Sequence edits to a nanobody against Mesorhizobium amidohydrolase: a computational note

The target is an amidohydrolase from Mesorhizobium, possibly one domain of the full protein: MSNFVLIENGVVVQSDRTGDQPGGFTAAPEEVCPGYLFDGQIFTAPDPSPPERPMVPKSVVQARIIEAGKMPDAYAALTQNAVYFARWFAPDRPEVYCDDPDAIQLVTALGLDPNAILAPA
The starting nanobody, numbered sequentially along the chain as shown: DVQLVESGGGLVNPGGSLRLSCAASGRTFSTYLMGWFRQAPGKEREFVVAIDSDGITDDAVSLEGRFTISRDNAKNTVYLQINSLRPEDTAVYYCASRRAGLLMLGLNPRNMDYWGQGTLVTVSS

Predicted starting complex, target first:
């Protein structure tokens, strides 16, 4: 094998394939490249990046709550605290994460299914 | 996963002040709501104060603003400043976290995802 790697904090940060081992570099299998993990014995490929967290427009969530007949209850919950009102109705934050723990708790308290109400648009 | 380690507990005199620290391990600290809870002997664990990912705080009204939370995202650390300590503040103080949401709903122990082991604060009577 003519792959040598530099490892910092258990992560491969450089590779050298020129044939000479640089000082401080470790011999590695050919497939190893920056981003691989090293536990002191085994190189492993990194896990794939997690999927992006989906968002749904707040207007869509509100329309679904209206269709379910629960918007008066949702309005009461959102307006009992001025900060909740400000954050939910902020015009520069028109979306909410589908997995937002506060949105899930709100929808659940309405007796609705968060998977349906908070589904992506 | 997130691991939380509290420190800074100890024995203090009434009227004194104490600063607790909570070191978090994990690469997504900045997207978490962080909170402090406490459990006095013979009582249920109760909410003290929380800070969301945007730095908005909420504290238990009964504590009269004596408890201040702050966060340092560069150090993955949350702090609890306790002022005007009283004997009834004697408790094990726990750092806790959950993913931040748009609101700060359900700040009670059952809604927190990760817990530290706790640090004891004793206020002499």
């Amino acid at each position: 094998m003519s792959n040598f790697v530099l490892i910092e904090n258990g992560v491969v940060v450089q590779s050298d394939r020129t044939g000479d081992q640089p000082g401080g570099f470790t011999a590695a299998p050919e497939e190893v490249c920056p981003g691989y993990l090293f536990d002191g014995q085994i190189f492993t490929a990194p896990d794939p990046s997690p999927p992006e967290r989906p968002m749904v427009p707040k207007s869509v969530v509100q329309a679904r709550i209206i269709e379910a007949g629960k918007m008066p209850d949702a309005y009461a919950a959102l307006t009992q605290n001025a900060v909740y009102f400000a954050r939910w109705f902020a015009p520069d934050r028109p979306e909410v994460y589908c997995d937002d723990p506060d949105a899930i708790q709100l929808v659940t308290a309405l007796g609705l299914d968060p998977n349906a109400i908070l589904a992506p648009a | 996963d997130v691991q939380l380690v509290e420190s800074g507990g100890g024995l203090v005199n009434p009227g004194g002040s104490l600063r607790l620290s909570c070191a978090a391990s994990g690469r997504t600290f900045s997207t978490y709501l962080m909170g402090w809870f406490r459990q006095a002997p013979g009582k249920e664990r109760e909410f003290v104060v929380a800070i969301d990912s945007d730095g908005i705080t909420d504290d238990a009204v009964s504590l009269e603003g004596r408890f201040t939370i702050s966060r340092d995202n560069a150090k993955n650390t949350v702090y609890l400043q306790i002022n005007s300590l009283r004997p009834e503040d004697t408790a094990v103080y726990y750092c806790a976290s959950r993913r931040a949401g748009l609101l700060m709903l359900g700040l009670n122990p059952r809604n927190m995802d990760y817990w530290g082991q706790g640090t004891l604060v004793t206020v002499s009577s």
Nothing here has been measured in a laboratory: the structures are computed, and each effect is called from a structure prediction model's score for the interface.

The first variant joins D52S in CDR2 to A100K in CDR3, and is predicted to impair binding. In the starting design, the binder's D52 forms a salt bridge with the target's R87, while A100 lies lightly against the target's P101. Neither new side chain is placed with confidence. Serine carries no charge, so losing the partner for R87 probably contributes, but the lysine was introduced at the same time and the two effects cannot be separated. The starting design remains the baseline.

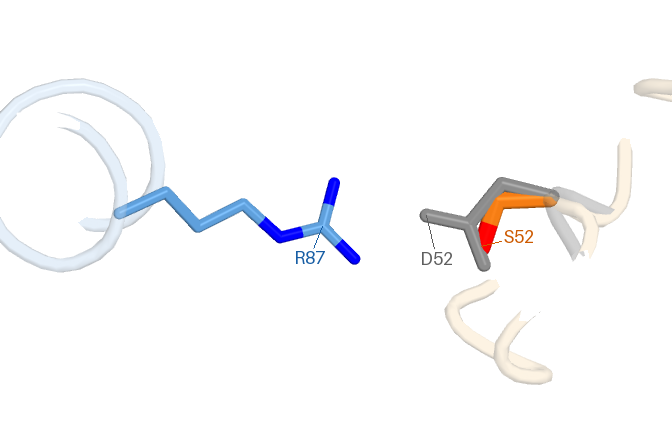
Close-up of D52S laid onto the earlier design's pose, with the old side chain in gray, the new one in orange and the target's R87 in blue. Each close-up shows one of several predicted models, with close polar atoms joined by dashes; the text counts only contacts that most of the models share.

The next variant carries L102F and G106S, both in CDR3, and is expected to reduce affinity. Binder residue L102 packs against the target's R87 and W88, and its backbone hydrogen-bonds to R87, D100 and D102. G106 makes slight contact with the target's Q105. The new contacts are not resolved with confidence. Phenylalanine is bulkier than leucine and may fit this spot less well, though the serine could also share the blame. The baseline is unchanged.

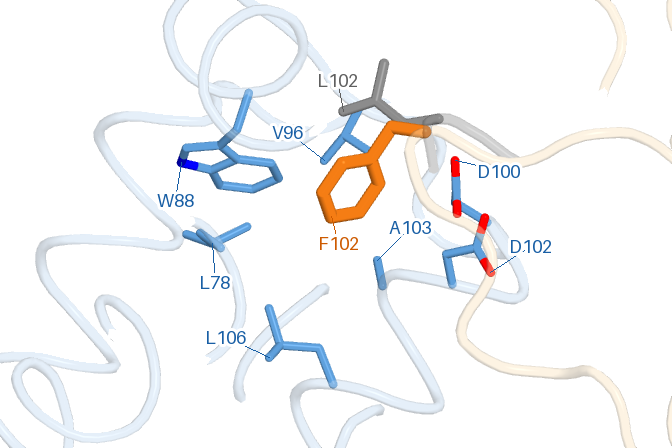
Close-up of L102F, with the target's L78, W88, V96, D100, D102, A103 and L106 drawn.

G106N is then tested alone on the starting design, and it too is predicted to impair binding. The glycine it replaces, late in CDR3, has no side chain and only grazes the target's Q105. Asparagine is polar and could in principle suit a glutamine neighbor, but its modelled position is uncertain. The added bulk may be unwelcome here; the contacts do not settle the matter. The edit is dropped.

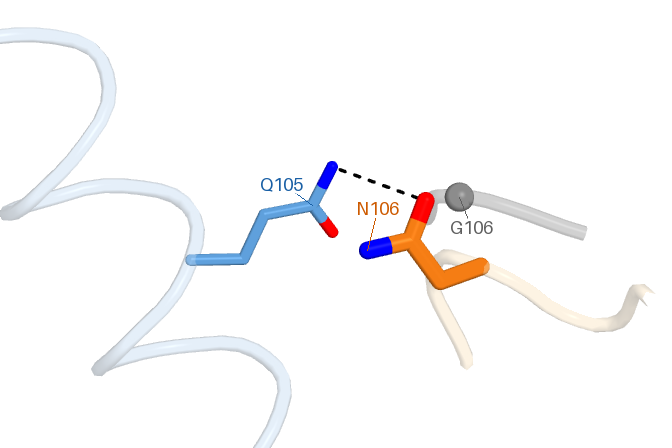
Close-up of G106N, with the target's Q105 drawn.

G101R, another single edit in CDR3, is expected to reduce affinity. G101 sits lightly against the target's D100, P101 and D102. With two acidic residues so close, a positive charge might seem attractive, so charge alone does not account for the result. The size of arginine, in a place occupied by a residue without a side chain, is a possible cost, but the arginine has no reliable modelled position to confirm it. The starting design stays as the baseline.

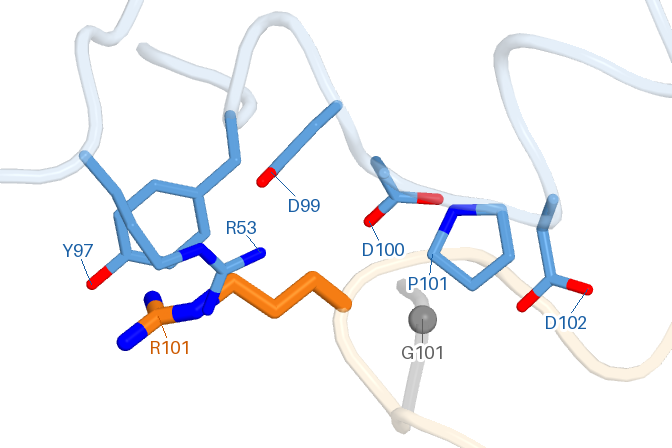
Close-up of G101R laid onto the earlier design's pose, with the target's R53, Y97, D99, D100, P101 and D102 drawn.

The following variant combines I56L in CDR2 with L102I in CDR3, and is predicted to improve binding. I56 packed on the target's R87; L56 packs on both R87 and V83. At position 102, isoleucine keeps the packing on R87 and W88 and adds D100, while its backbone still hydrogen-bonds to D100 and D102 but no longer to R87. Both edits exchange one aliphatic side chain for another of the same size, so a better fit of shape is the likely reason. How much each contributes is unknown. Both are carried forward into a new baseline.

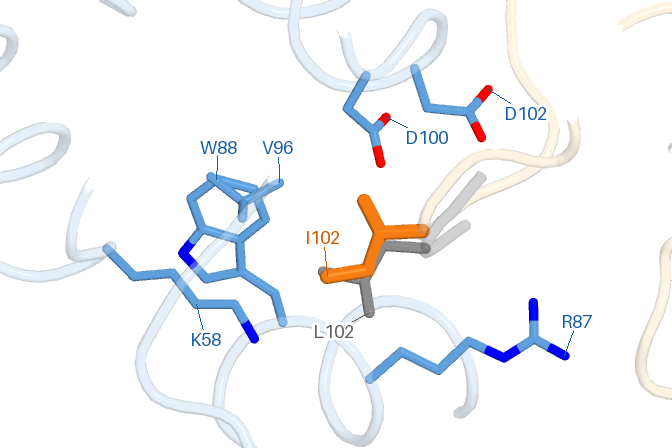
Close-up of L102I, with the target's K58, R87, W88, V96, D100 and D102 drawn.

On that baseline, R98V and I102E are introduced together in CDR3, and the pair is predicted to impair binding severely. Before the change, the binder's R98 forms a salt bridge with the target's D102 and packs on P101, while I102 packs on R87, W88 and D100. No dependable contacts are modelled for either replacement. Valine cannot maintain a salt bridge, which is one plausible cause; the glutamate, arriving at the same time, may be another. Neither edit is kept.

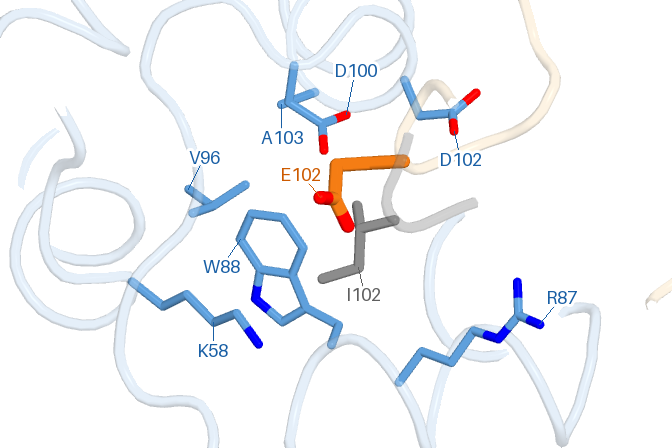
Close-up of I102E laid onto the earlier design's pose, with the target's K58, R87, W88, V96, D100, D102 and A103 drawn.

L103H, a lone edit at the center of CDR3, is expected to reduce affinity by a wide margin. Leucine here packs on the target's Y84 and D102, and its backbone hydrogen-bonds to D102. The model gives no trustworthy placement for the histidine. Histidine is more polar than leucine, and that probably makes it a poorer match for a position that relies on packing. The baseline keeps L103.

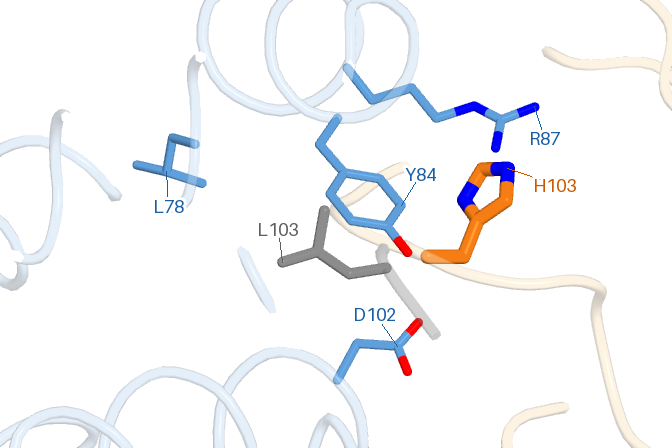
Close-up of L103H, with the target's L78, Y84, R87 and D102 drawn.

The variant with L103R and L105M is predicted to impair binding, plainly but less drastically. Here the nanobody shifts on the target. R103 packs on the target's R87, a residue of like charge, and its backbone hydrogen-bonds to R87 and D102. M105 packs on D102 and Q105, whereas L105 had packed on Y84, Q105 and L106 and used its backbone to hydrogen-bond to D102. The shift brings M104 against L78 and Y84 and gives A100 a backbone hydrogen bond to R53, but D52 and D54 both lose their salt bridges with R87, and L56 leaves V83. Repulsion between R103 and R87 may drive the change, though the methionine's part is not isolated. Neither edit is adopted.

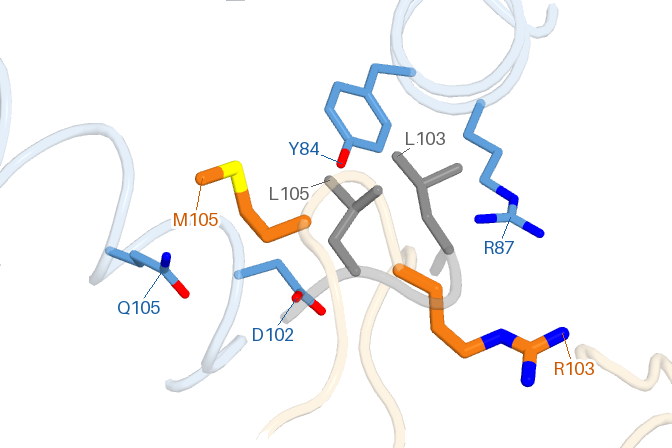
Close-up of L105M and L103R, with the old binder laid onto the new pose and the target's Y84, R87, D102 and Q105 drawn.

R98M and I102R come next as a pair in CDR3, and a large loss of affinity is expected. The baseline's R98 holds its salt bridge with the target's D102 and packs on P101; I102 packs on R87, W88 and D100. The modelled contacts of both new residues are too uncertain to read. Methionine is long but uncharged, so it could not replace the salt bridge, and this may explain part of the loss. The arginine at 102 cannot be judged separately. The baseline stands.

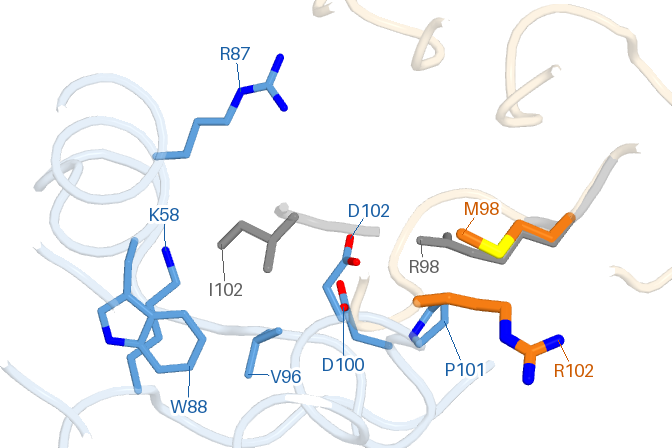
Close-up of I102R and R98M laid onto the earlier design's pose, with the target's K58, R87, W88, V96, D100, P101 and D102 drawn.

D54E, a single edit in CDR2, is predicted to improve binding. In the baseline, D54 forms a salt bridge with the target's R87. The glutamate bridges both R87 and R93, and M104 in CDR3 now packs on Y84 as well. Glutamate has the same charge as aspartate on a longer side chain, and the extra length probably lets it serve both arginines. E54 joins L56 and I102 in the new baseline.

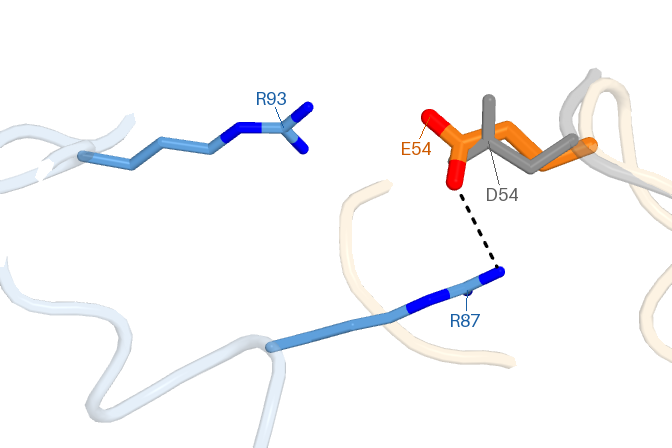
Close-up of D54E, with the target's R87 and R93 drawn.

With L105P in CDR3, binding is predicted to be much impaired. L105 packs on the target's Y84 and L106, and its backbone hydrogen-bonds to D102. Where the proline would sit is not predicted with confidence. Proline is smaller than leucine and probably fills less of the space beside Y84 and L106. L105 is retained.

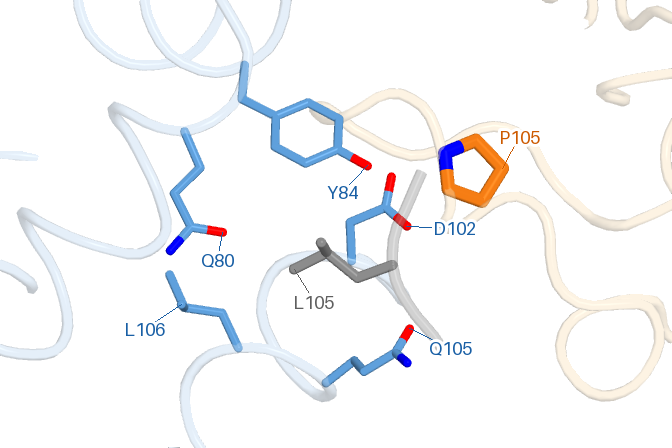
Close-up of L105P, with the target's Q80, Y84, D102, Q105 and L106 drawn.

M104F, the neighboring single edit, is also expected to reduce affinity strongly. M104 packs on the target's Y84 and hydrogen-bonds to it through its backbone. An aromatic residue might have been a reasonable partner for a tyrosine, so the old contacts do not explain the size of this loss, and the new ones are not modelled reliably. The methionine stays in the baseline.

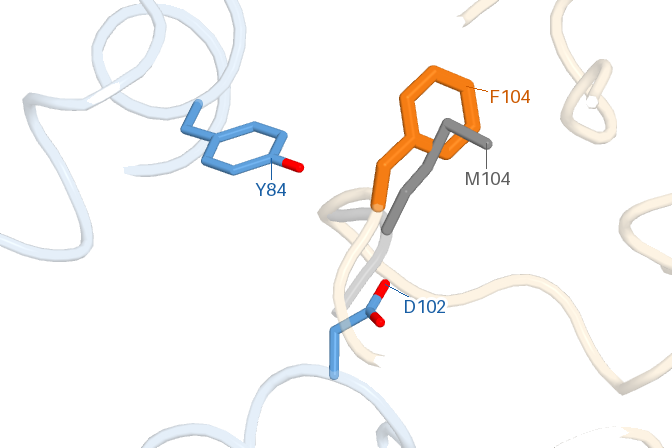
Close-up of M104F, with the target's Y84 and D102 drawn.

A100Q and L103F, both in CDR3, form the next variant, which is predicted to improve binding. L103 had packed on the target's Y84 and D102; F103 keeps both and adds L78 and W88, with the backbone hydrogen bond to D102 intact. Q100 lies lightly against R87 and P101, where A100 touched only P101. Nearby, L105 gains packing on D102 and Q105, while G101 loses a backbone hydrogen bond to D102 and M104 loses its packing on Y84. The larger nonpolar surface of phenylalanine is a likely source of the gain, but the glutamine's share is not isolated. Both edits enter the baseline.

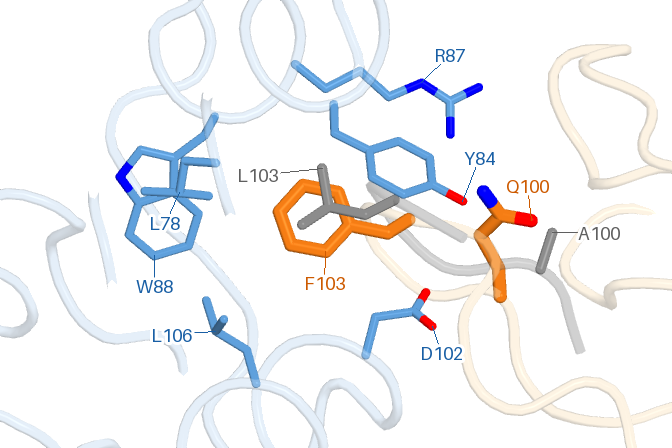
Close-up of L103F and A100Q, with the target's L78, Y84, R87, W88, D102 and L106 drawn.

F103Y is then paired with M104D, and the outcome is a large predicted loss of binding. F103 packs on the target's L78, Y84, W88 and D102, and M104 hydrogen-bonds to Y84 through its backbone. Neither replacement has a confident placement. Aspartate puts a negative charge where a neutral side chain had been, which may be unfavorable, but this pair alone cannot show which edit matters more. Both are set aside.

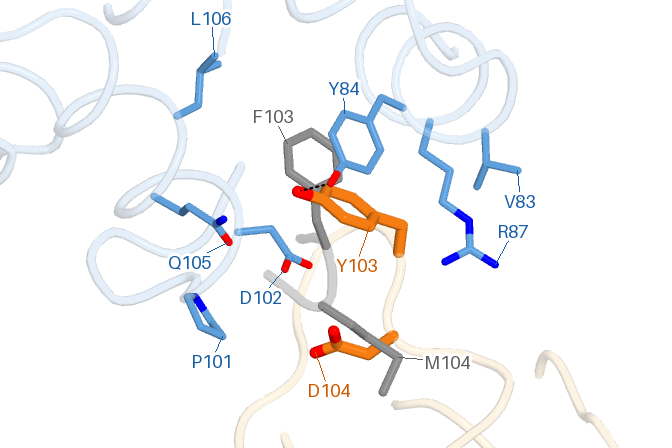
Close-up of F103Y and M104D, with the target's V83, Y84, R87, P101, D102, Q105 and L106 drawn.

F103Y by itself is likewise expected to reduce affinity greatly, so this edit is enough to cause a large predicted loss without M104D. Tyrosine keeps the aromatic ring but adds a polar hydroxyl group. That group is probably poorly suited to a side chain packed among L78, Y84 and W88 of the target, although the tyrosine's own contacts remain unclear. F103 stays.

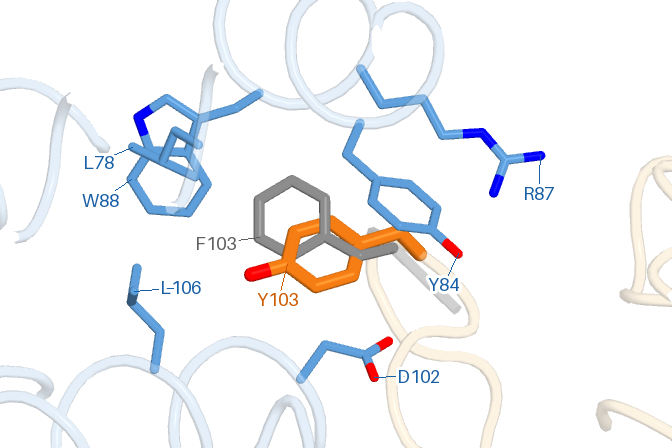
Close-up of F103Y, with the target's L78, Y84, R87, W88, D102 and L106 drawn.

R27Y in CDR1 and D52I in CDR2 are tried together, and the variant is predicted to impair binding severely. R27 has no steady contact with the target, whereas D52 forms a salt bridge with the target's R87. The model is unsure of both new side chains. Isoleucine has no charge to offer R87, so the D52 edit is the more readily explained source of harm, though not a proven one. The baseline keeps R27 and D52.

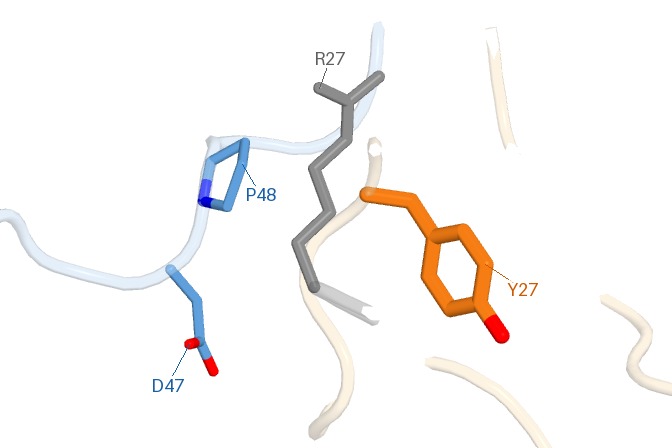
Close-up of R27Y, with the target's D47 and P48 drawn.

L56W in CDR2 and I102Q in CDR3 make up another variant, and a large drop in affinity is expected. The nanobody again shifts. W56 packs on the target's V83 but no longer on R87. Q102 moves its packing from R87 and W88 to V96 and Y97, keeps D100, and its side chain hydrogen-bonds to the backbone of Y97; its own backbone retains D100 and D102 but loses R87. F103 gains R87, A103 and L106 but leaves Y84, E54 loses R93, and M104 loses its backbone hydrogen bond to Y84. The polarity of glutamine may suit the old packing site poorly, though the tryptophan could equally have prompted the shift. Neither edit is carried forward.

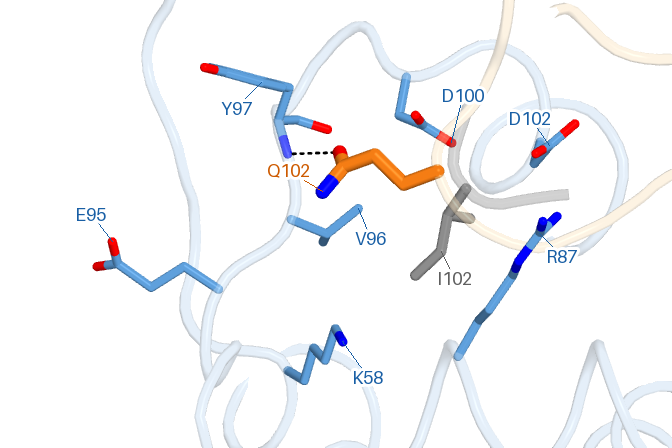
Close-up of I102Q, with the target's K58, R87, E95, V96, Y97, D100 and D102 drawn.

The best design overall is therefore the baseline carrying D54E, I56L, A100Q, L102I and L103F. It is predicted to bind far better than the starting nanobody, with moderate confidence in its modelled interface: DVQLVESGGGLVNPGGSLRLSCAASGRTFSTYLMGWFRQAPGKEREFVVAIDSEGLTDDAVSLEGRFTISRDNAKNTVYLQINSLRPEDTAVYYCASRRQGIFMLGLNPRNMDYWGQGTLVTVSS

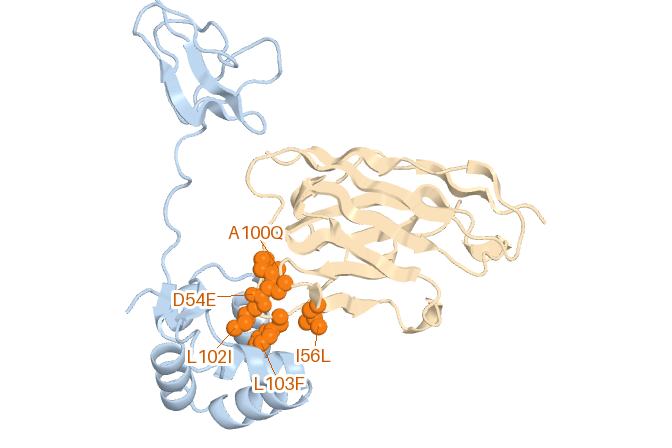
The whole final complex, with the target in pale blue, the binder in pale orange and the side chains that differ from the start as orange spheres.

Taken together, the predictions favor a binder that matches the target's charges at the edges and packs nonpolar side chains between them. In CDR2, an acid at 52 faces R87, and both variants lacking it fare worse, though always alongside a second edit. Position 54 favors glutamate, whose longer acidic side chain reaches R87 and R93. Leucine at 56 suits V83 and R87, on the evidence of paired edits. In CDR3, R98 answers D102, and uncharged replacements coincide with large predicted losses, again in pairs.

Position 102 appears to want a compact aliphatic residue against R87 and W88; aromatic, charged and polar substitutes all accompany losses, but none was tested alone. Position 103 favors a large, wholly nonpolar side chain for L78, Y84 and W88: phenylalanine appears in an improved variant, while histidine and tyrosine each do serious predicted harm alone. Methionine at 104 and leucine at 105 are best left in place beside Y84, with phenylalanine at 104 and proline at 105 the clearest changes to avoid. The glycines at 101 and 106 are also better kept, since larger residues there are predicted to weaken binding for reasons the contacts leave open.